Target, a putative lipoic acid-binding regulatory protein from Nannocystis: MSGSTHRPDETRRAPAREAILAAHNFPGEYTIKAFGPADDEFRVAAVDLAHGVVGPARLVVSERRTRSGDRLCLTLTLHAEQVEEVEEVYARLYSLPAVLLIF

Starting antibody Fv, with heavy (HC) and light (LC) chains each numbered sequentially: VH: QVQLVQSGAEVKKPGASVKVSCKASGYNFTSYYMHWVRQAPGQGLEWIGYIDPYYGDTYYNQKFKNRVTMTRDTSTSTAYMELSRLRSEDTAVYYCARDSTPHVPGGLGFDIWGQGTTLTVSS VL: DIQMTQSPSSLSASVGDRVTITCKASQSIKENGISLLNWYQQKPGKAPKLLIYAADFLESGVPSRFSGSGSGTDFTLTISPVQAEDFATYYCQQGLSTPYTFGAGTKLELK

Every structure and outcome below is a computed prediction, not a laboratory measurement.

## Round 1: HC 108

Problem: HC L108, in CDR-H3, rests against target K33, F35 and F103. What does HC L108->Y do?

Solution: It is predicted to be harmful, so the starting design remains the current lead. No reliable binding pose emerges. The larger, more polar tyrosine may not fit between the target's side chains.

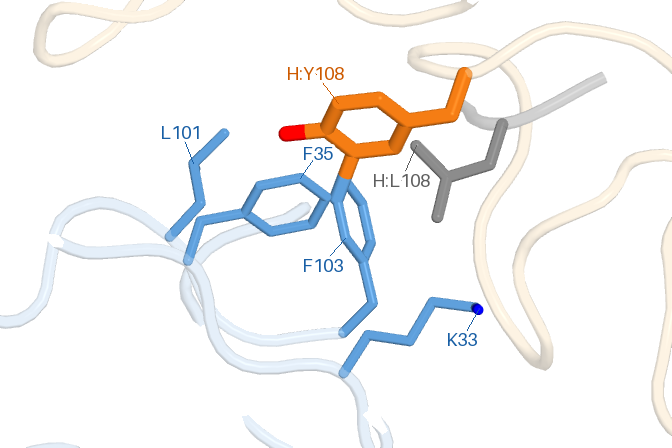
HC L108->Y near target K33, F35 and F103, with the old side chain gray, the new one orange and the target's residues blue. Throughout, dashed lines are the polar contacts of just the one model drawn; the text goes by what most predictions agree on, which may be fewer bonds.

## Round 2: LC 57

Problem: LC F57, in CDR-L2, sits among target F35, R64, T66, R71, L72 and C73. How does LC F57->Y fare?

Solution: The variant is predicted to bind worse and is dropped. Its placement on the target is uncertain, but the added hydroxyl could be costly to bury.

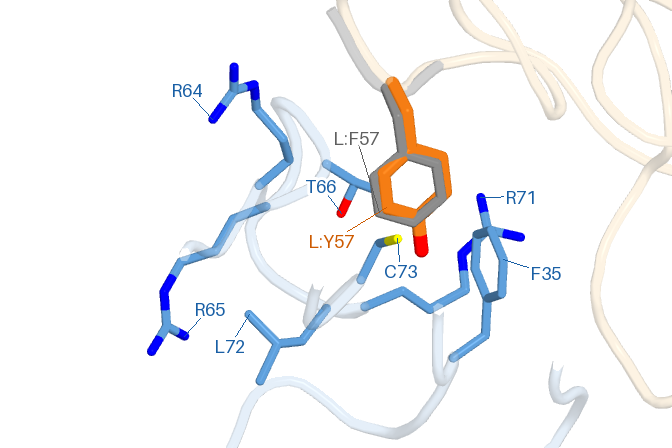
LC F57->Y among target F35, R64, T66, R71 and C73.

## Round 3: HC 104

Problem: HC V104, in CDR-H3, touches target T11 and F103. What follows from HC V104->Y?

Solution: It is predicted to be harmless, but brings no gain and is not kept. Tyrosine meets target P15 and F103 and hydrogen-bonds to the backbone of target R13, apparently an even trade for the old contacts.

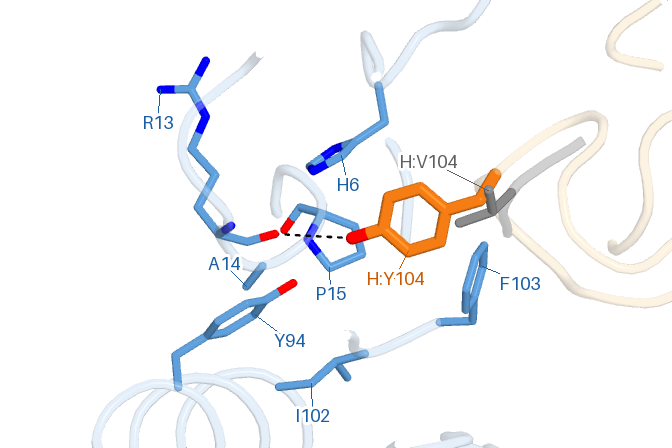
HC V104->Y near target R13, P15 and F103.

## Round 4: HC 31, HC 101 and LC 56

Problem: HC S31 (CDR-H1) hydrogen-bonds to the backbone of target A23, HC T101 (CDR-H3) touches target F103, and LC D56 (CDR-L2) touches target T66. What comes of HC S31->V + HC T101->V + LC D56->E?

Solution: The set is computed to be favorable and becomes the current lead. HC V31 lies against target A23 and H24, while the other two keep their partners. HC H103 gains a hydrogen bond to target H24, HC V104 reaches target R12, and LC N32 leaves target L101. Better nonpolar packing by the valines is plausible, though no single replacement can be credited.

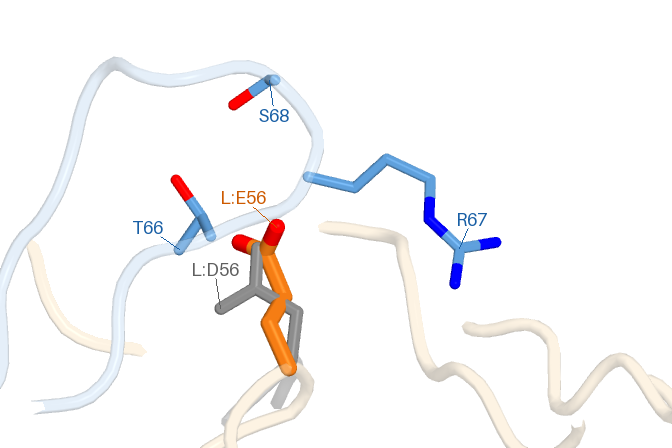
LC D56->E beside target T66, R67 and S68.

## Round 5: LC 96

Problem: LC L96, in CDR-L3, only grazes target R12. What does LC L96->H change?

Solution: The result is computed to be neutral, and leucine stays. The histidine's backbone hydrogen-bonds to target R12 while HC V104 loses contact with that arginine, so the effects may cancel.

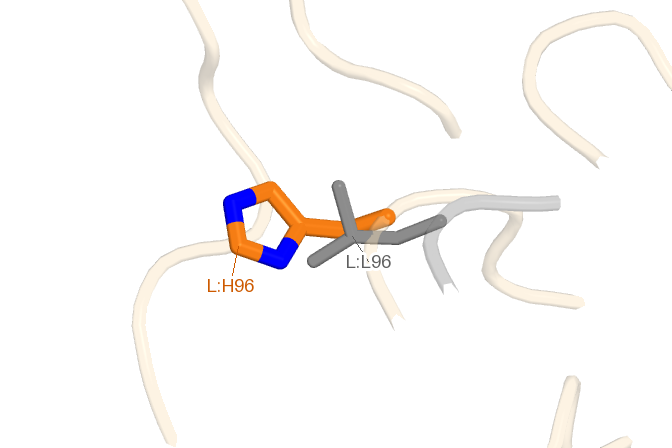
LC L96->H, with no target residue close enough to be drawn.

## Round 6: HC 54, HC 55 and LC 53

Problem: In CDR-H2, HC Y54 touches target A22 and HC Y55 touches target H6, while framework residue LC Y53 meets target F35. How does HC Y54->D + HC Y55->W + LC Y53->W compare?

Solution: It is predicted to bind about as well and is not adopted. HC D54 contacts target A22 and A23, HC W55 contacts target A22, and LC W53 spans target F35, R64 and C73. HC L108 loses target K33, which may offset the added contacts.

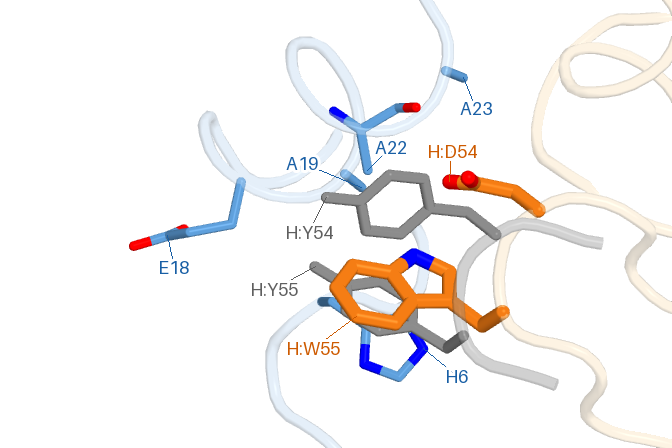
HC Y54->D + HC Y55->W near target H6, A22 and A23.

## Round 7: LC 58

Problem: LC L58, in CDR-L2, hydrogen-bonds through its backbone to target R64. What is the effect of LC L58->I?

Solution: The replacement is predicted to be harmless, and the current lead stands. The bond persists, as expected of one that needs no particular side chain. Elsewhere, LC I34 gains target R71 and HC V104 loses target R12.

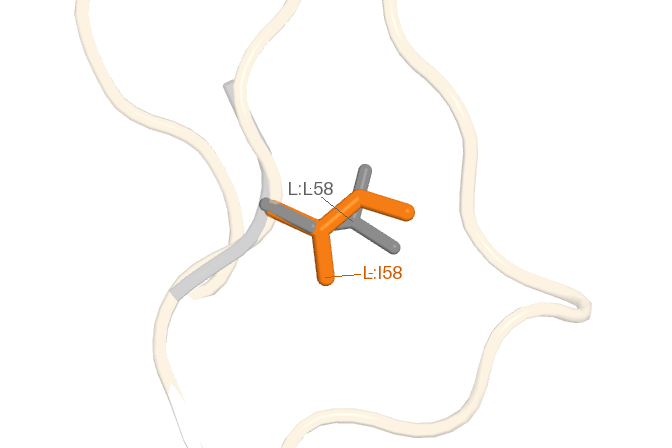
LC L58->I, with no target residue near enough to appear.

## Round 8: LC 57

Problem: In the current lead, LC F57 still contacts target F35, R64, T66, R71, L72 and C73. How does LC F57->Y do in this background?

Solution: Again it is computed to be unfavorable, and phenylalanine stays. Tyrosine occupies the same site but loses target R71, which bonds to the backbone of LC G33, and HC V104 loses target R12. The hydroxyl probably disturbs a close fit.

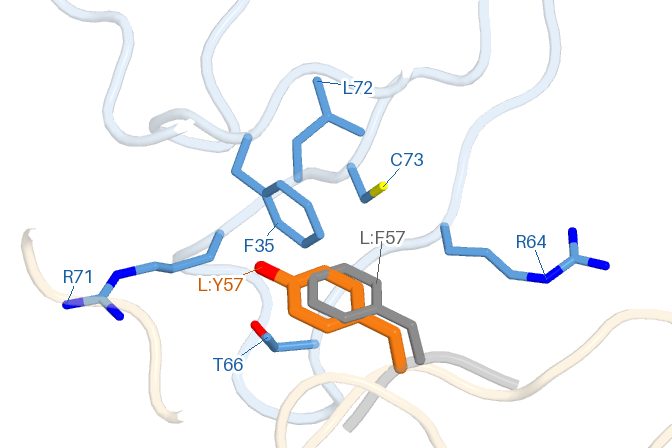
LC F57->Y with target F35, R64, R71 and C73.

## Round 9: HC 103

Problem: HC H103, in CDR-H3, lies against target P15 and Y30 and hydrogen-bonds to target H24. What happens with HC H103->Y?

Solution: This design is predicted to bind worse and is set aside. Tyrosine keeps those interactions and adds target A19 and I20, so the contacts do not explain the result.

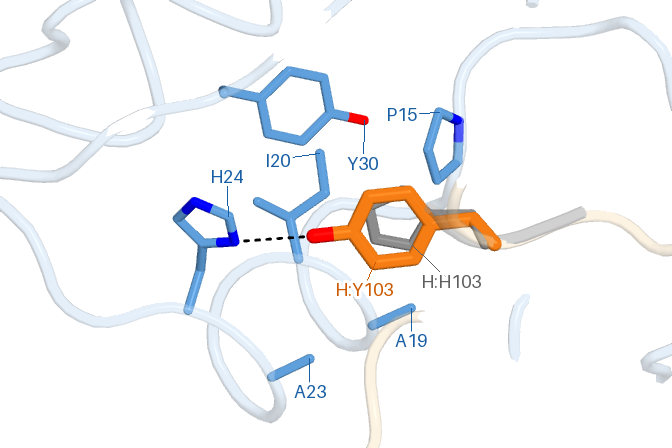
HC H103->Y among target P15, A19, I20, H24 and Y30.

## Round 10: HC 107 and LC 57

Problem: HC G107, in CDR-H3, brushes target R12 and F103, and LC F57 covers the patch around target F35 and C73. What does HC G107->S + LC F57->V bring?

Solution: The pair is predicted to be harmful and is discarded. Serine hydrogen-bonds to target R12 and touches target F103, but valine retains only target R64 and C73. LC R18 approaches the similarly charged target R67. HC V104 loses target R12 and HC L108 loses target K33, though LC N32 regains target L101. Losing the aromatic ring is a likely cause, but it is not tested alone.

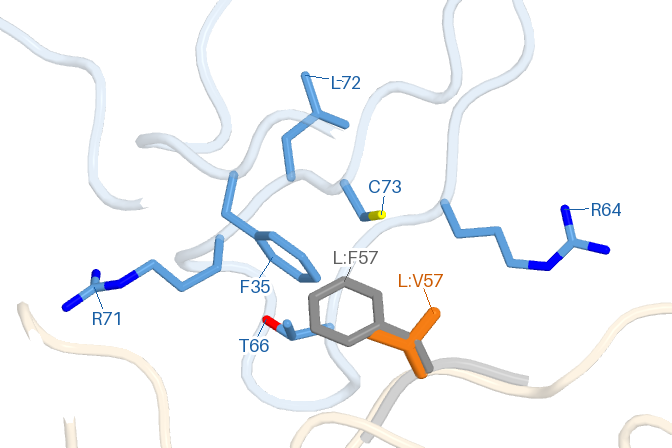
LC F57->V near target F35, R64, T66 and C73.

## Round 11: HC 31 and LC 34

Problem: HC V31 touches target A23 and H24, and LC I34, in CDR-L1, nestles against target F35, L100 and L101. How does HC V31->F + LC I34->M fare?

Solution: The variant is predicted to bind far worse and is dropped. There is no dependable pose to inspect. The bulky ring, the flexible methionine or both might upset the packing.

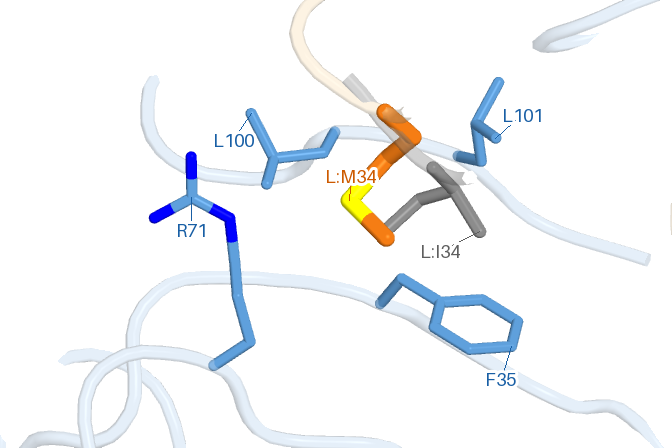
LC I34->M beside target F35, R71, L100 and L101.

## Round 12: HC 31

Problem: With HC V31 still against target A23 and H24, what does HC V31->L do?

Solution: It is predicted to be helpful and joins the current lead. Leucine contacts target Y30, as HC P102 now does too. Hydrogen bonds from HC N28 to target A23 and from HC H103 to target H24 disappear, along with the contact between HC V104 and target R12. Nonpolar packing around the target's tyrosine, within reach of the longer side chain, seems to outweigh these losses.

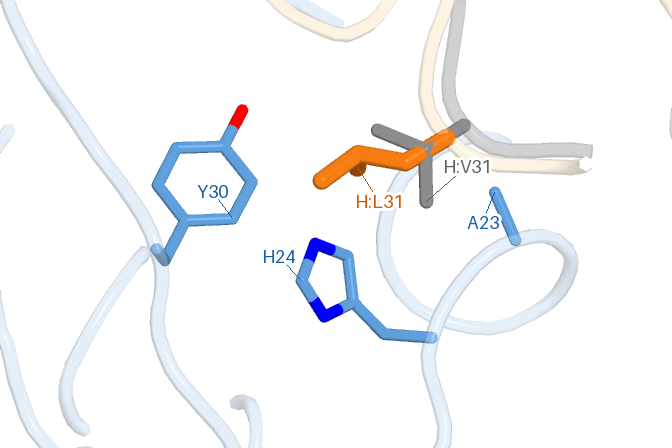
HC V31->L near target A23, H24 and Y30.

## Round 13: HC 103

Problem: HC H103 now sits against target P15, I20 and Y30. What results from HC H103->E?

Solution: The change is computed to be unfavorable, so histidine stays. Glutamate touches target P15 and A19 but loses I20 and Y30. A negative charge probably suits this largely nonpolar patch poorly.

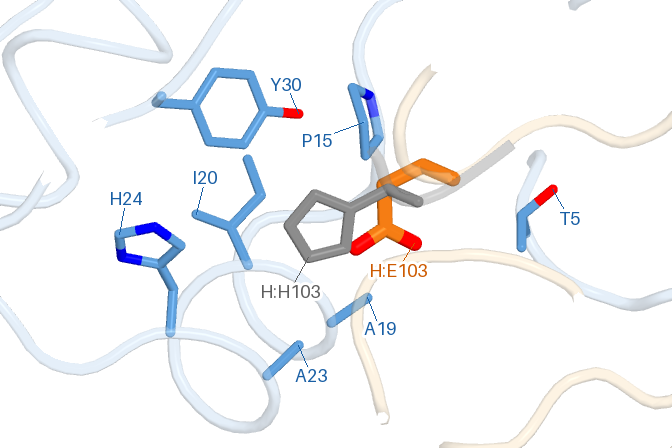
HC H103->E among target P15, A19, I20 and Y30.

## Round 14: HC 55 and LC 60

Problem: HC Y55 leans on target H6, and LC S60, in CDR-L2, just reaches target R64. How does HC Y55->P + LC S60->P compare?

Solution: The design is predicted to bind better and becomes the current lead. HC P55 has no lasting target contact, LC P60 still only skims target R64, and HC P102 gains target T31. Direct contacts explain little here. Either proline might steady its loop.

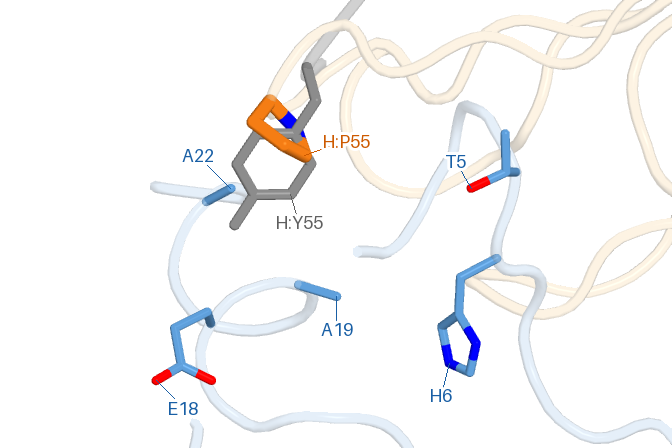
HC Y55->P near target H6, E18 and A22.

## Round 15: HC 54

Problem: HC Y54 rests on A22 in a target helix. What follows from HC Y54->G?

Solution: It is computed to be strongly unfavorable and is not kept. Glycine scarcely reaches target A22. HC N28 gives up packing against target N25 and bonds to target H24, which HC L31 also touches. Since aspartate is tolerated in the round 6 combination, the likely trouble is a missing side chain or a looser loop.

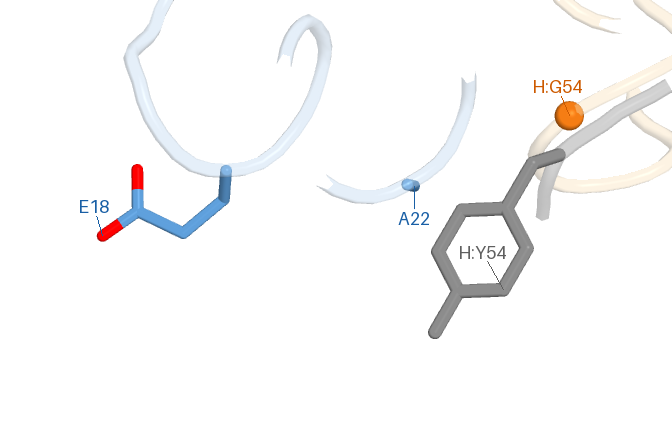
HC Y54->G beside target E18 and A22.

## Round 16: HC 28 and HC 57

Problem: HC N28, in CDR-H1, touches and hydrogen-bonds to target N25, while HC D57, in CDR-H2, has no stable target partner. What does HC N28->L + HC D57->P do?

Solution: Together they are predicted to be harmful, and the current lead stands. Leucine still touches target N25 but loses the hydrogen bond, and proline finds no steady partner. The lost bond or a strained CDR-H2 could be responsible.

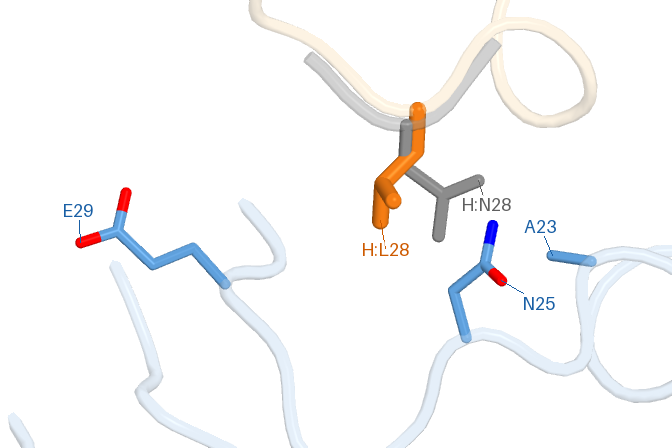
HC N28->L near target A23, N25 and E29.

## Round 17: LC 96

Problem: LC L96 now lightly touches target R7 and E10. How does LC L96->H do in this background?

Solution: This time it is predicted to be helpful and is kept. Its backbone hydrogen-bonds to target R13. HC N28 trades packing against target N25 for a bond to the backbone of target H24, HC V104 gains target P15, and LC I34 gains target R71. Given the neutral result in round 5, the benefit probably depends on the intervening replacements and on how the target's loop lies.

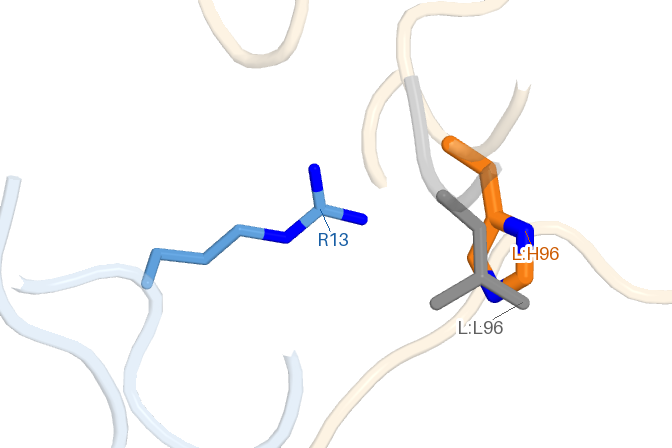
LC L96->H beside target R13.

## What the predictions favor

The best design carries HC S31->L + HC Y55->P + HC T101->V + LC D56->E + LC S60->P + LC L96->H and is predicted to bind far better than the start.

Its sequence: VH: QVQLVQSGAEVKKPGASVKVSCKASGYNFTLYYMHWVRQAPGQGLEWIGYIDPYPGDTYYNQKFKNRVTMTRDTSTSTAYMELSRLRSEDTAVYYCARDSVPHVPGGLGFDIWGQGTTLTVSS VL: DIQMTQSPSSLSASVGDRVTITCKASQSIKENGISLLNWYQQKPGKAPKLLIYAAEFLEPGVPSRFSGSGSGTDFTLTISPVQAEDFATYYCQQGHSTPYTFGAGTKLELK

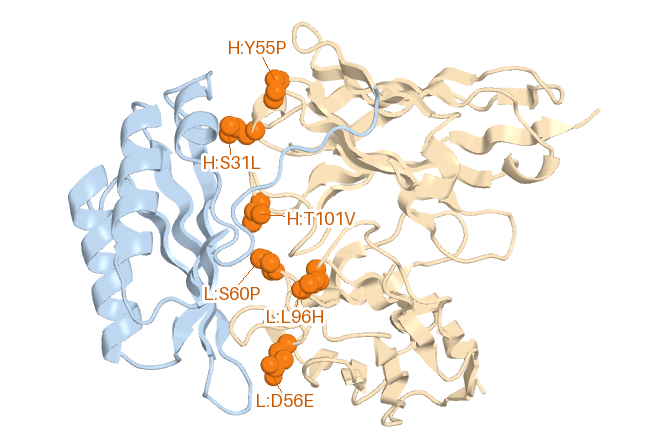
The whole final complex, with the target pale blue, the binder pale orange and side chains that differ from the start as orange spheres.

The predictions favor closely fitted nonpolar side chains on the target's strands around F35, L100, L101 and F103: phenylalanine at LC 57 and leucine at HC 108, supported by LC I34 and HC V101. Around target Y30, they prefer leucine at HC 31 and histidine at HC 103, and they favor keeping a side chain at HC 54 against target A22.

Polar contacts complete the modelled interface: HC N28 bonds to target H24 and N25, while LC E31 and the backbone of LC H96 engage target R13. Prolines at HC 55 and LC 60 are favored as a pair, and HC 104 and LC 58 allow some variation.

The predictions argue against tyrosine at LC 57, HC 103 or HC 108, glutamate at HC 103 and glycine at HC 54. LC F57->V, HC V31->F, LC I34->M, HC N28->L and HC D57->P also deserve caution, although each is tested only in combination.